User: The target is insulin receptor substrate 1.

Target sequence: KEVWQVILKPKGLGQTKNLIGIYRLCLTSKTISFVKLNSEAAAVVLQLMNIRRCGHSENFFFIEVGRSAVTGPGEFWMQVDDSVVAQNMHETILEAMRAMSDAFR

Starting binder sequence: QEKKKTRYDIRLADNFYYVFWIDLSPEDVEKLIRLIRELKKLVRENGGKLSEEVREKVHERMTEFLDEIEEELEEEEEEEQ

Computed backbone of the complex, before any changes:
Amino acid sequence: KEVWQVILKPKGLGQTKNLIGIYRLCLTSKTISFVKLNSEAAAVVLQLMNIRRCGHSENFFFIEVGRSAVTGPGEFWMQVDDSVVAQNMHETILEAMRAMSDAFR
Amino acid sequence: QEKKKTRYDIRLADNFYYVFWIDLSPEDVEKLIRLIRELKKLVRENGGKLSEEVREKVHERMTEFLDEIEEELEEEEEEEQ
Repeated sequence: KEVWQVILKPKGLGQTKNLIGIYRLCLTSKTISFVKLNSEAAAVVLQLMNIRRCGHSENFFFIEVGRSAVTGPGEFWMQVDDSVVAQNMHETILEAMRAMSDAFR
Repeated sequence: QEKKKTRYDIRLADNFYYVFWIDLSPEDVEKLIRLIRELKKLVRENGGKLSEEVREKVHERMTEFLDEIEEELEEEEEEEQ
């Protein structure tokens, strides 16, 4: 439930950082990592607190990170199998962000 | 943390969701509501299905709105400090 296979699109940070193709999106309580299919090391690790915007449309999911992200500001667009997967992924990530915010109370 | 931004969850269509965090004045909230209404109408006029062209246009309009507001807020903070 905390790992999804995604196709990072040549748009936004995917294009400028050459992060394109099949990746595993790995969610923890504090981070999202993109791990290329044939690699064990994360190509990039993003802090959930650096996400400024996110959303899904059909079978696409996007996140936008701010200036504090390791990549600098920009967005990642990714394609998943269908809209149900996109919605489940989005909701799971939002819940992780909410849980992190609640822990700081 | 002295500054907390308000979370907005926006549903534009059955399969079209945005979530963002931003501080909006009451006037800007009204502008956002009007934009959302316009974007929902655009999606409905295209049969409720999201072509790549419609999705890109909706995303562009939303991003432009949010970026303009965030840019103004950043300018105000720099001037005050």

Every structure and every effect on binding here comes from computation, not from experiment.

The first mutation is D to E at position 67, in the binder's second helix. D67 forms a salt bridge with target R53 and lies near the like-charged E64. Would this variant beat the baseline, our starting binder?

Reply: Probably not; it is predicted to fall short. No reliable bound structure emerges. The charge is unchanged, so length may be the problem: glutamate could overshoot R53 or come closer to E64.

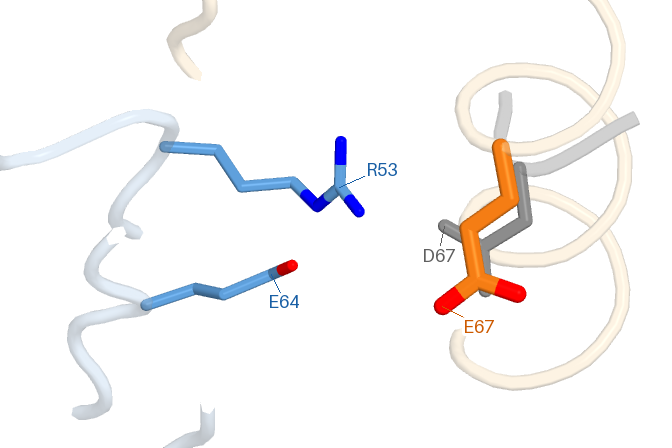
D to E at binder position 67, with the old side chain in gray, the new one in orange, and target R53 and E64 in blue. Dashes in these pictures mark polar contacts in a single prediction; the description keeps to bonds found in a majority of the models.

User: In the binder's second strand, Y17 has backbone hydrogen bonding with target H56, and its ring rests against H56 and H90. What is the net effect of Y to F at position 17?

Reply: No net effect is predicted, so the baseline stays. F17 keeps both interactions with H56 but loses H90. Elsewhere, binder R7 meets target L94, and binder K4 approaches the like-charged target R105. The hydroxyl appears dispensable.

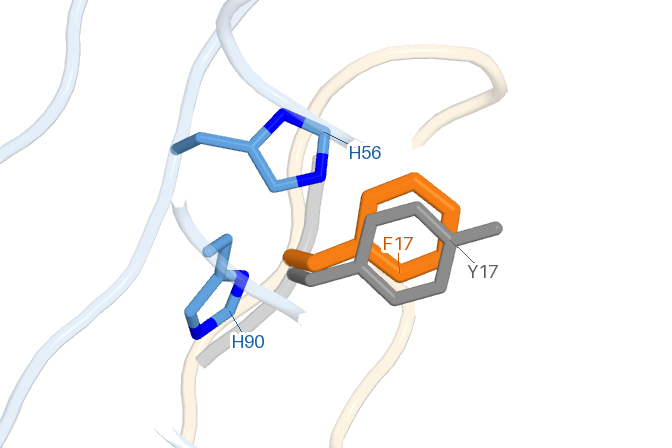
Y to F at position 17, with target H56 and H90.

User: L66, in the second helix, leans against target R53. L to Q at position 66: good idea or bad idea?

Reply: Bad idea; predicted binding drops sharply, and the binder has no dependable placement. Leucine can cover the hydrocarbon stem of an arginine, a job that a polar amide probably does poorly.

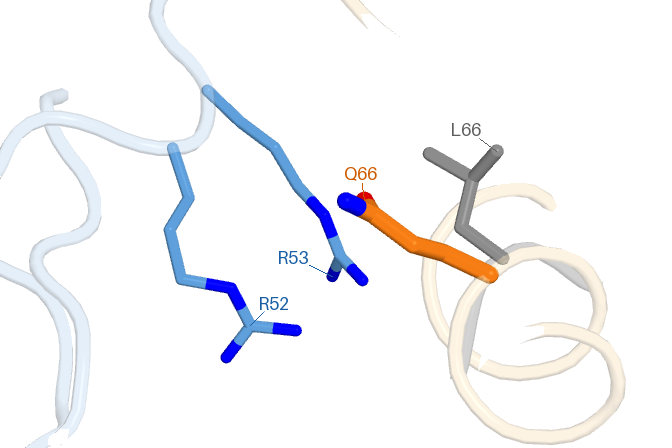
L to Q at position 66, overlaid on the baseline's pose, with target R52 and R53.

User: At that same contact with target R53, is L to Y at position 66 worth synthesizing for tighter binding?

Reply: No, it is expected to bind worse, and its bound arrangement is uncertain. Tyrosine offers plenty of nonpolar surface, so the site may also care about shape, with a long, flat ring fitting less well than leucine.

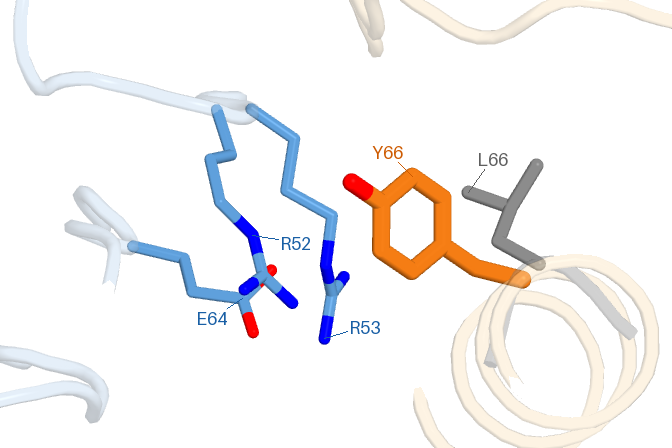
L to Y at position 66, with target R52, R53 and E64.

User: R55, also in the second helix, lies against target S57, F60 and W77. Determine whether binding rises after R to Y at position 55.

Reply: No, predicted binding falls, and no convincing complex forms in the model. Arginine's flexible stem and flat, charged tip suit aromatic neighbors like F60 and W77. A rigid, neutral ring probably cannot reproduce that fit.

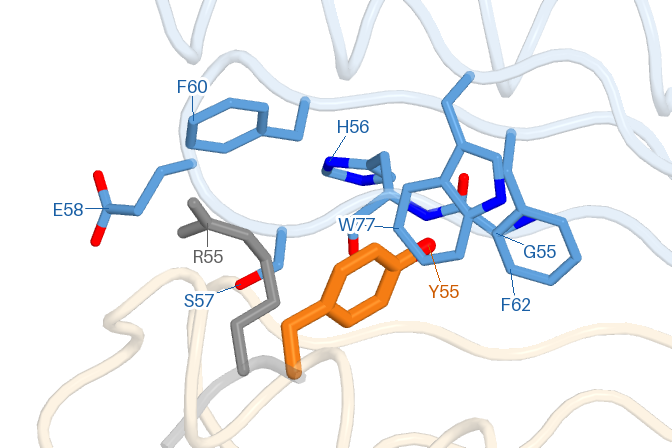
R to Y at position 55, with target residues including S57, F60 and W77.

User: Back to the leucine beside target R53. Does L to W at position 66 make the association less stable?

Reply: Yes, it is predicted to become much less stable, with no trustworthy pose. Tryptophan may simply be too bulky. Together with glutamine and tyrosine, it suggests that this site needs a side chain both nonpolar and moderate in size.

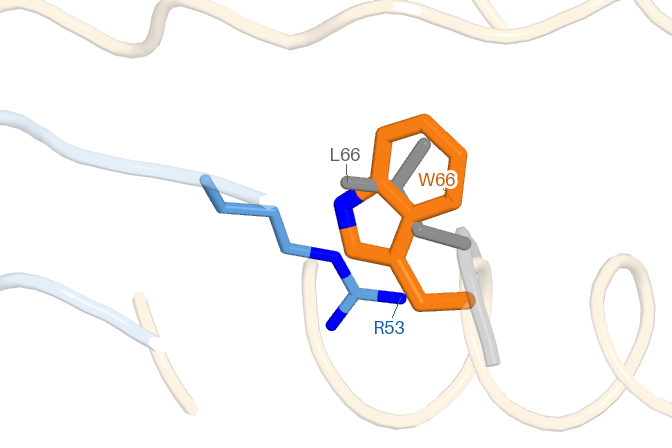
L to W at position 66, overlaid on the baseline's pose, with target R53.

User: H59, in the second helix, touches target F62, E75 and W77 and hydrogen bonds to E75. Would a variant with H to V at position 59 beat the baseline?

Reply: Probably not; they come out even in the prediction, so H59 stays. Valine gives up E75 but still meets F62 and W77. Binder R55 gains a hydrogen bond to target S57, and binder E56 nestles against target K11. Covering the aromatic patch may matter more than bonding to E75, or the gains may offset the loss.

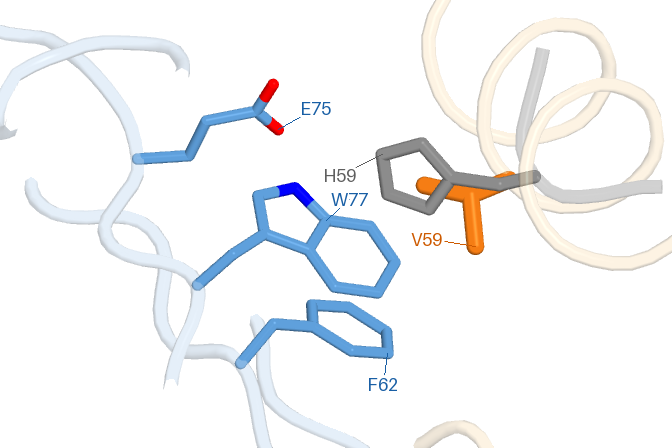
H to V at position 59, with target F62, E75 and W77.

User: Y18, in the second strand, sits against target F62. What is the net effect of Y to L at position 18?

Reply: A large net loss in predicted binding, with no reliable pose. Leucine is hydrophobic but shorter and not flat, so it likely fails to replace the ring-to-ring contact with F62.

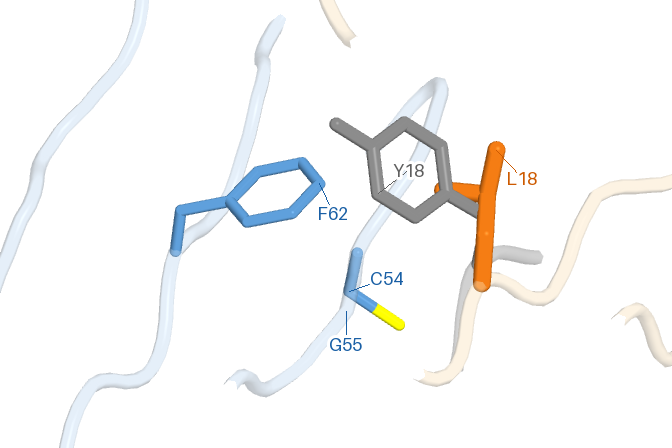
Y to L at position 18, with target C54, G55 and F62.

User: F16, on the same strand, rests against target S57. F to W at position 16: good idea or bad idea?

Reply: Good idea; predicted affinity rises, and this variant becomes the baseline. W16 still lies against S57, while binder R55 gains a hydrogen bond to S57 and a salt bridge with target E58. The larger ring may help position that arginine.

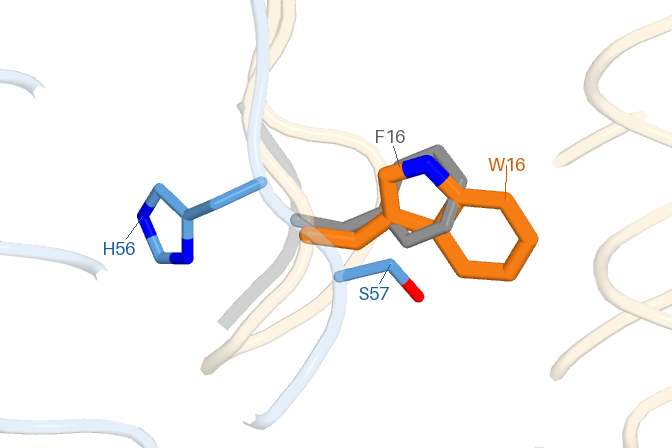
F to W at position 16, with target H56 and S57.

User: Returning to the tyrosine that meets target F62, is Y to V at position 18 worth synthesizing?

Reply: No, it is predicted to bind far worse, and the model cannot place it with confidence. Valine generally suits strands, but it is even shorter than leucine. Both results suggest that this position needs an aromatic ring's reach and flat face.

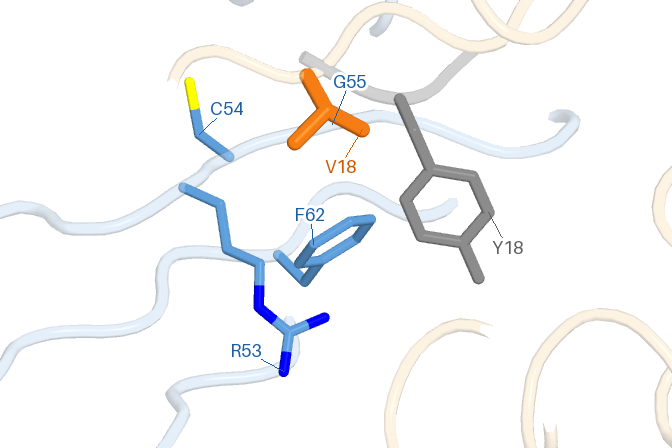
Y to V at position 18, with target R53, C54, G55 and F62.

User: N15, in the loop before the second strand, touches target E58 and bonds to it backbone to backbone. Determine whether binding rises after N to G at position 15.

Reply: No, it falls in the prediction. The backbone bond survives, but the other contact with E58 goes, as does the hydrogen bond from binder R55 to target S57. Glycine's flexibility may loosen this end of the interface.

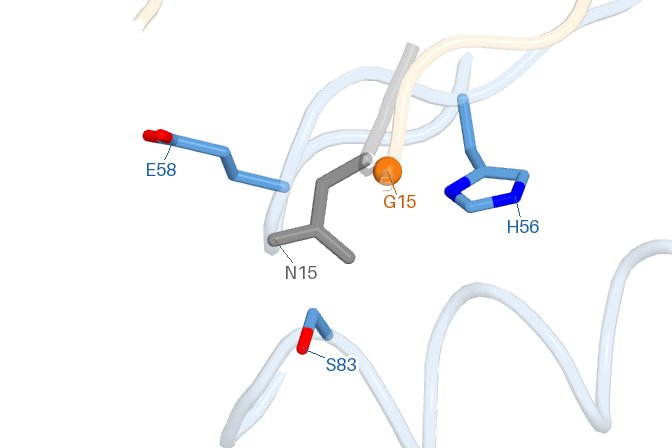
N to G at position 15, with target H56, E58 and S83.

User: W21, further along the strand, contacts target R52, L94 and M97. Does W to V at position 21 make the association less stable?

Reply: Yes, the computed association is far less stable, and no dependable pose remains. Tryptophan's broad ring spans the target's strand at R52 and its helix at L94 and M97. Valine is probably too small to bridge them.

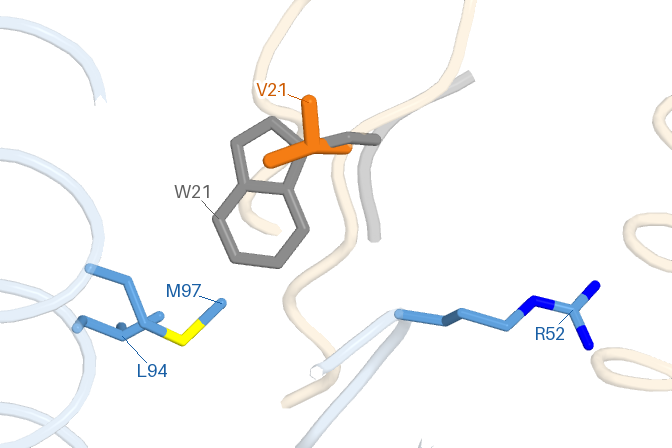
W to V at position 21, with target R52, L94 and M97.

User: Binder R55 now lies against target S57, F60 and W77, hydrogen bonds to S57 and forms a salt bridge with E58. Would R to K at position 55 beat the baseline?

Reply: Probably not; it is expected to fall short. Lysine keeps only the salt bridge, so charge alone seems insufficient. Since tyrosine also loses, the site likely favors arginine's combination of reach, charge and a flat, hydrogen-bonding tip.

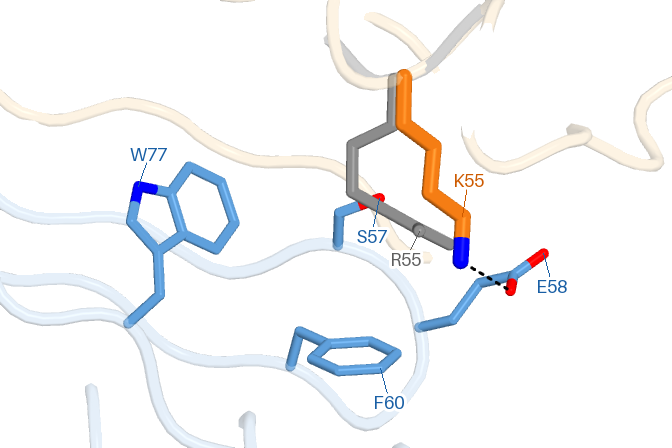
R to K at position 55, with target S57, E58, F60 and W77.

User: L50, in the loop before the second helix, touches target E58. What is the net effect of L to I at position 50?

Reply: A net gain in predicted binding, so I50 joins W16 in the baseline. Isoleucine keeps the E58 contact, and binder E52 gains a salt bridge with target K11. Branching nearer the backbone may subtly reshape the loop and bring E52 within reach.

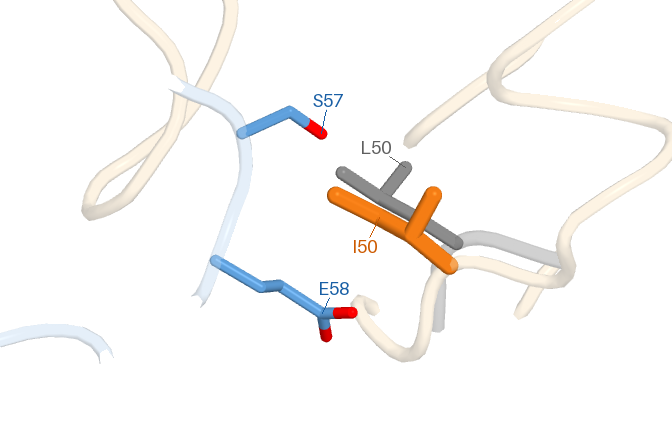
L to I at position 50, with target S57 and E58.

User: T63, in the second helix, only grazes target R53 and E75. T to R at position 63: good idea or bad idea?

Reply: Neither, really. Predicted binding holds steady, and T63 stays. Arginine does form a salt bridge with E75, but the cost of shedding water and immobilizing a long side chain may cancel the benefit.

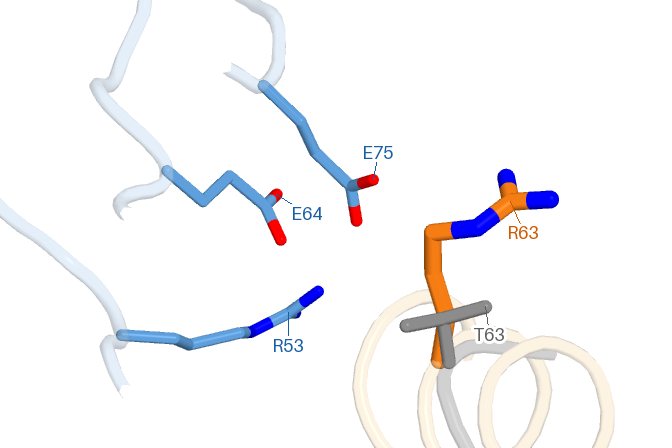
T to R at position 63, with target R53, E64 and E75.

User: V19, in the second strand, pairs its backbone with target C54 and touches L94. Is V to T at position 19 worth synthesizing?

Reply: Yes, the prediction favors it, and T19 enters the baseline. Threonine keeps both interactions and adds a hydrogen bond to target H90. Its valine-like shape probably preserves the fit while its hydroxyl finds a polar partner.

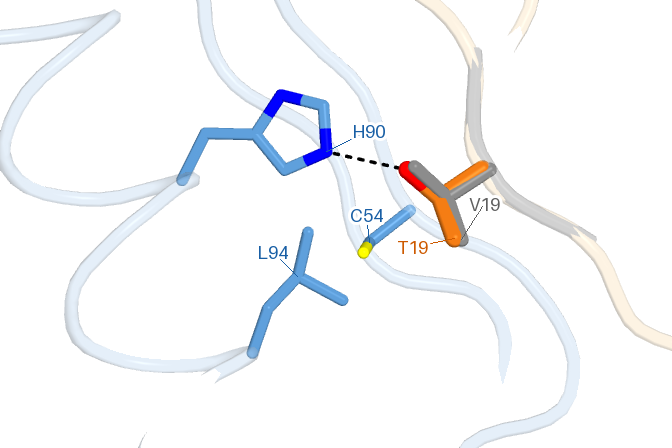
V to T at position 19, with target C54, H90 and L94.

User: M62, in the second helix, has no consistent contact with the target. Determine whether binding rises after M to L at position 62.

Reply: No, predicted binding stays flat, and M62 is kept. Leucine makes no lasting contact either, so a similar nonpolar side chain presumably changes little here.

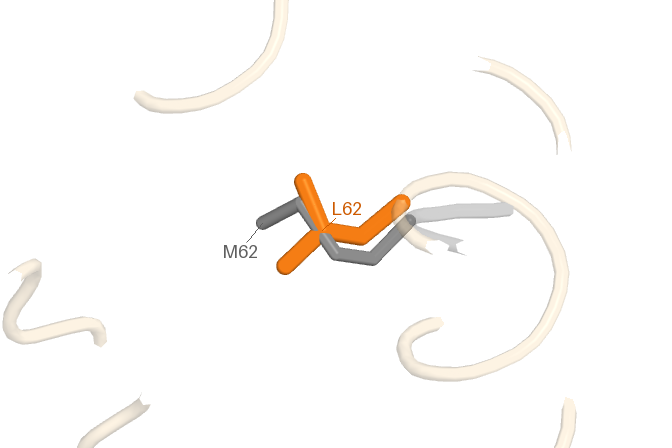
M to L at position 62, with no target residue close enough to draw.

User: With T19 in place, binder T63 still just brushes target R53 and E75. Does T to R at position 63 make this baseline's association less stable?

Reply: No, predicted stability is about the same, so the baseline is unchanged. The salt bridge with E75 forms again without a clear benefit, which suggests that an added contact need not add binding strength.

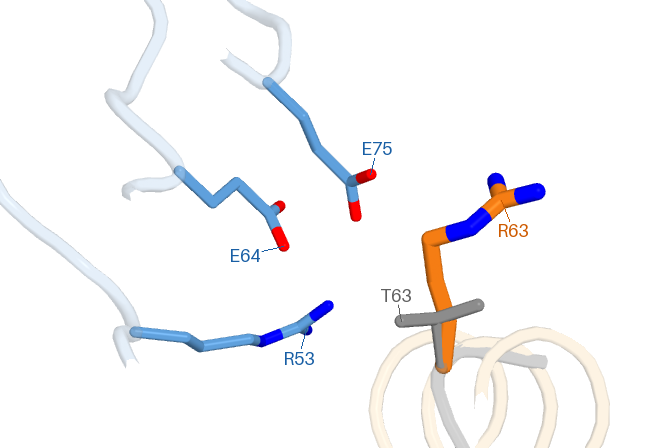
T to R at position 63 in the binder carrying T19, with target R53, E64 and E75.

User: Which design is best overall, and what does this target want from a binder?

Reply: The best carries F to W at position 16, V to T at position 19 and L to I at position 50. It is predicted to bind far better than the starting binder, with a confidently modelled interface.

Final binder sequence: QEKKKTRYDIRLADNWYYTFWIDLSPEDVEKLIRLIRELKKLVRENGGKISEEVREKVHERMTEFLDEIEEELEEEEEEEQ

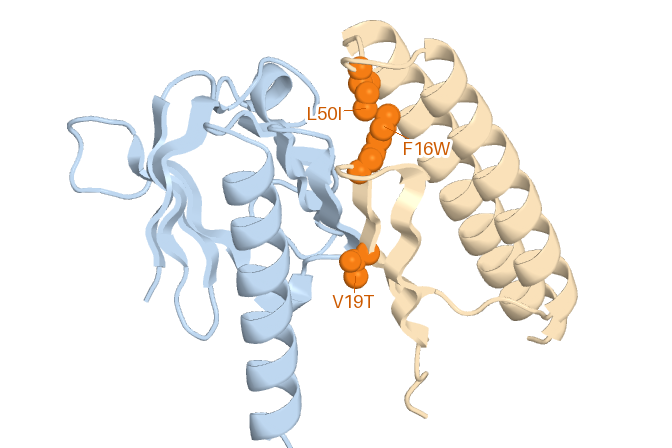
The final complex, with the target in pale blue, the binder in pale orange and the mutated side chains as orange spheres.

The predictions favor a binder strand that pairs its backbone with target C54 and H56, continuing through a loop to E58. Along it, they favor large aromatics: W16 against target S57, Y18 against F62, and W21 across R52, L94 and M97. Position 17 accepts tyrosine or phenylalanine, while threonine at 19 serves both target L94 and H90.

Outside the strand, they favor isoleucine at binder position 50 beside target E58, arginine at 55 against F60 and W77, and leucine at 66 against R53. Position 59 covers target F62 and W77 with either histidine or valine. Acidic binder residues meet the target's positive charges: E52 and E56 with K11, D67 with R53, E70 with R52 and R53, and E74 with R67. Of these, only D67 is tested by mutation, and it does better than glutamate.

The predictions argue against smaller aliphatic side chains at binder positions 18 and 21, glutamine or bulky rings at 66, lysine or tyrosine at 55, and glycine at 15. An extra salt bridge to target E75 brings no predicted gain, whereas the favored mutations all keep the residue's existing contacts and add polar ones nearby.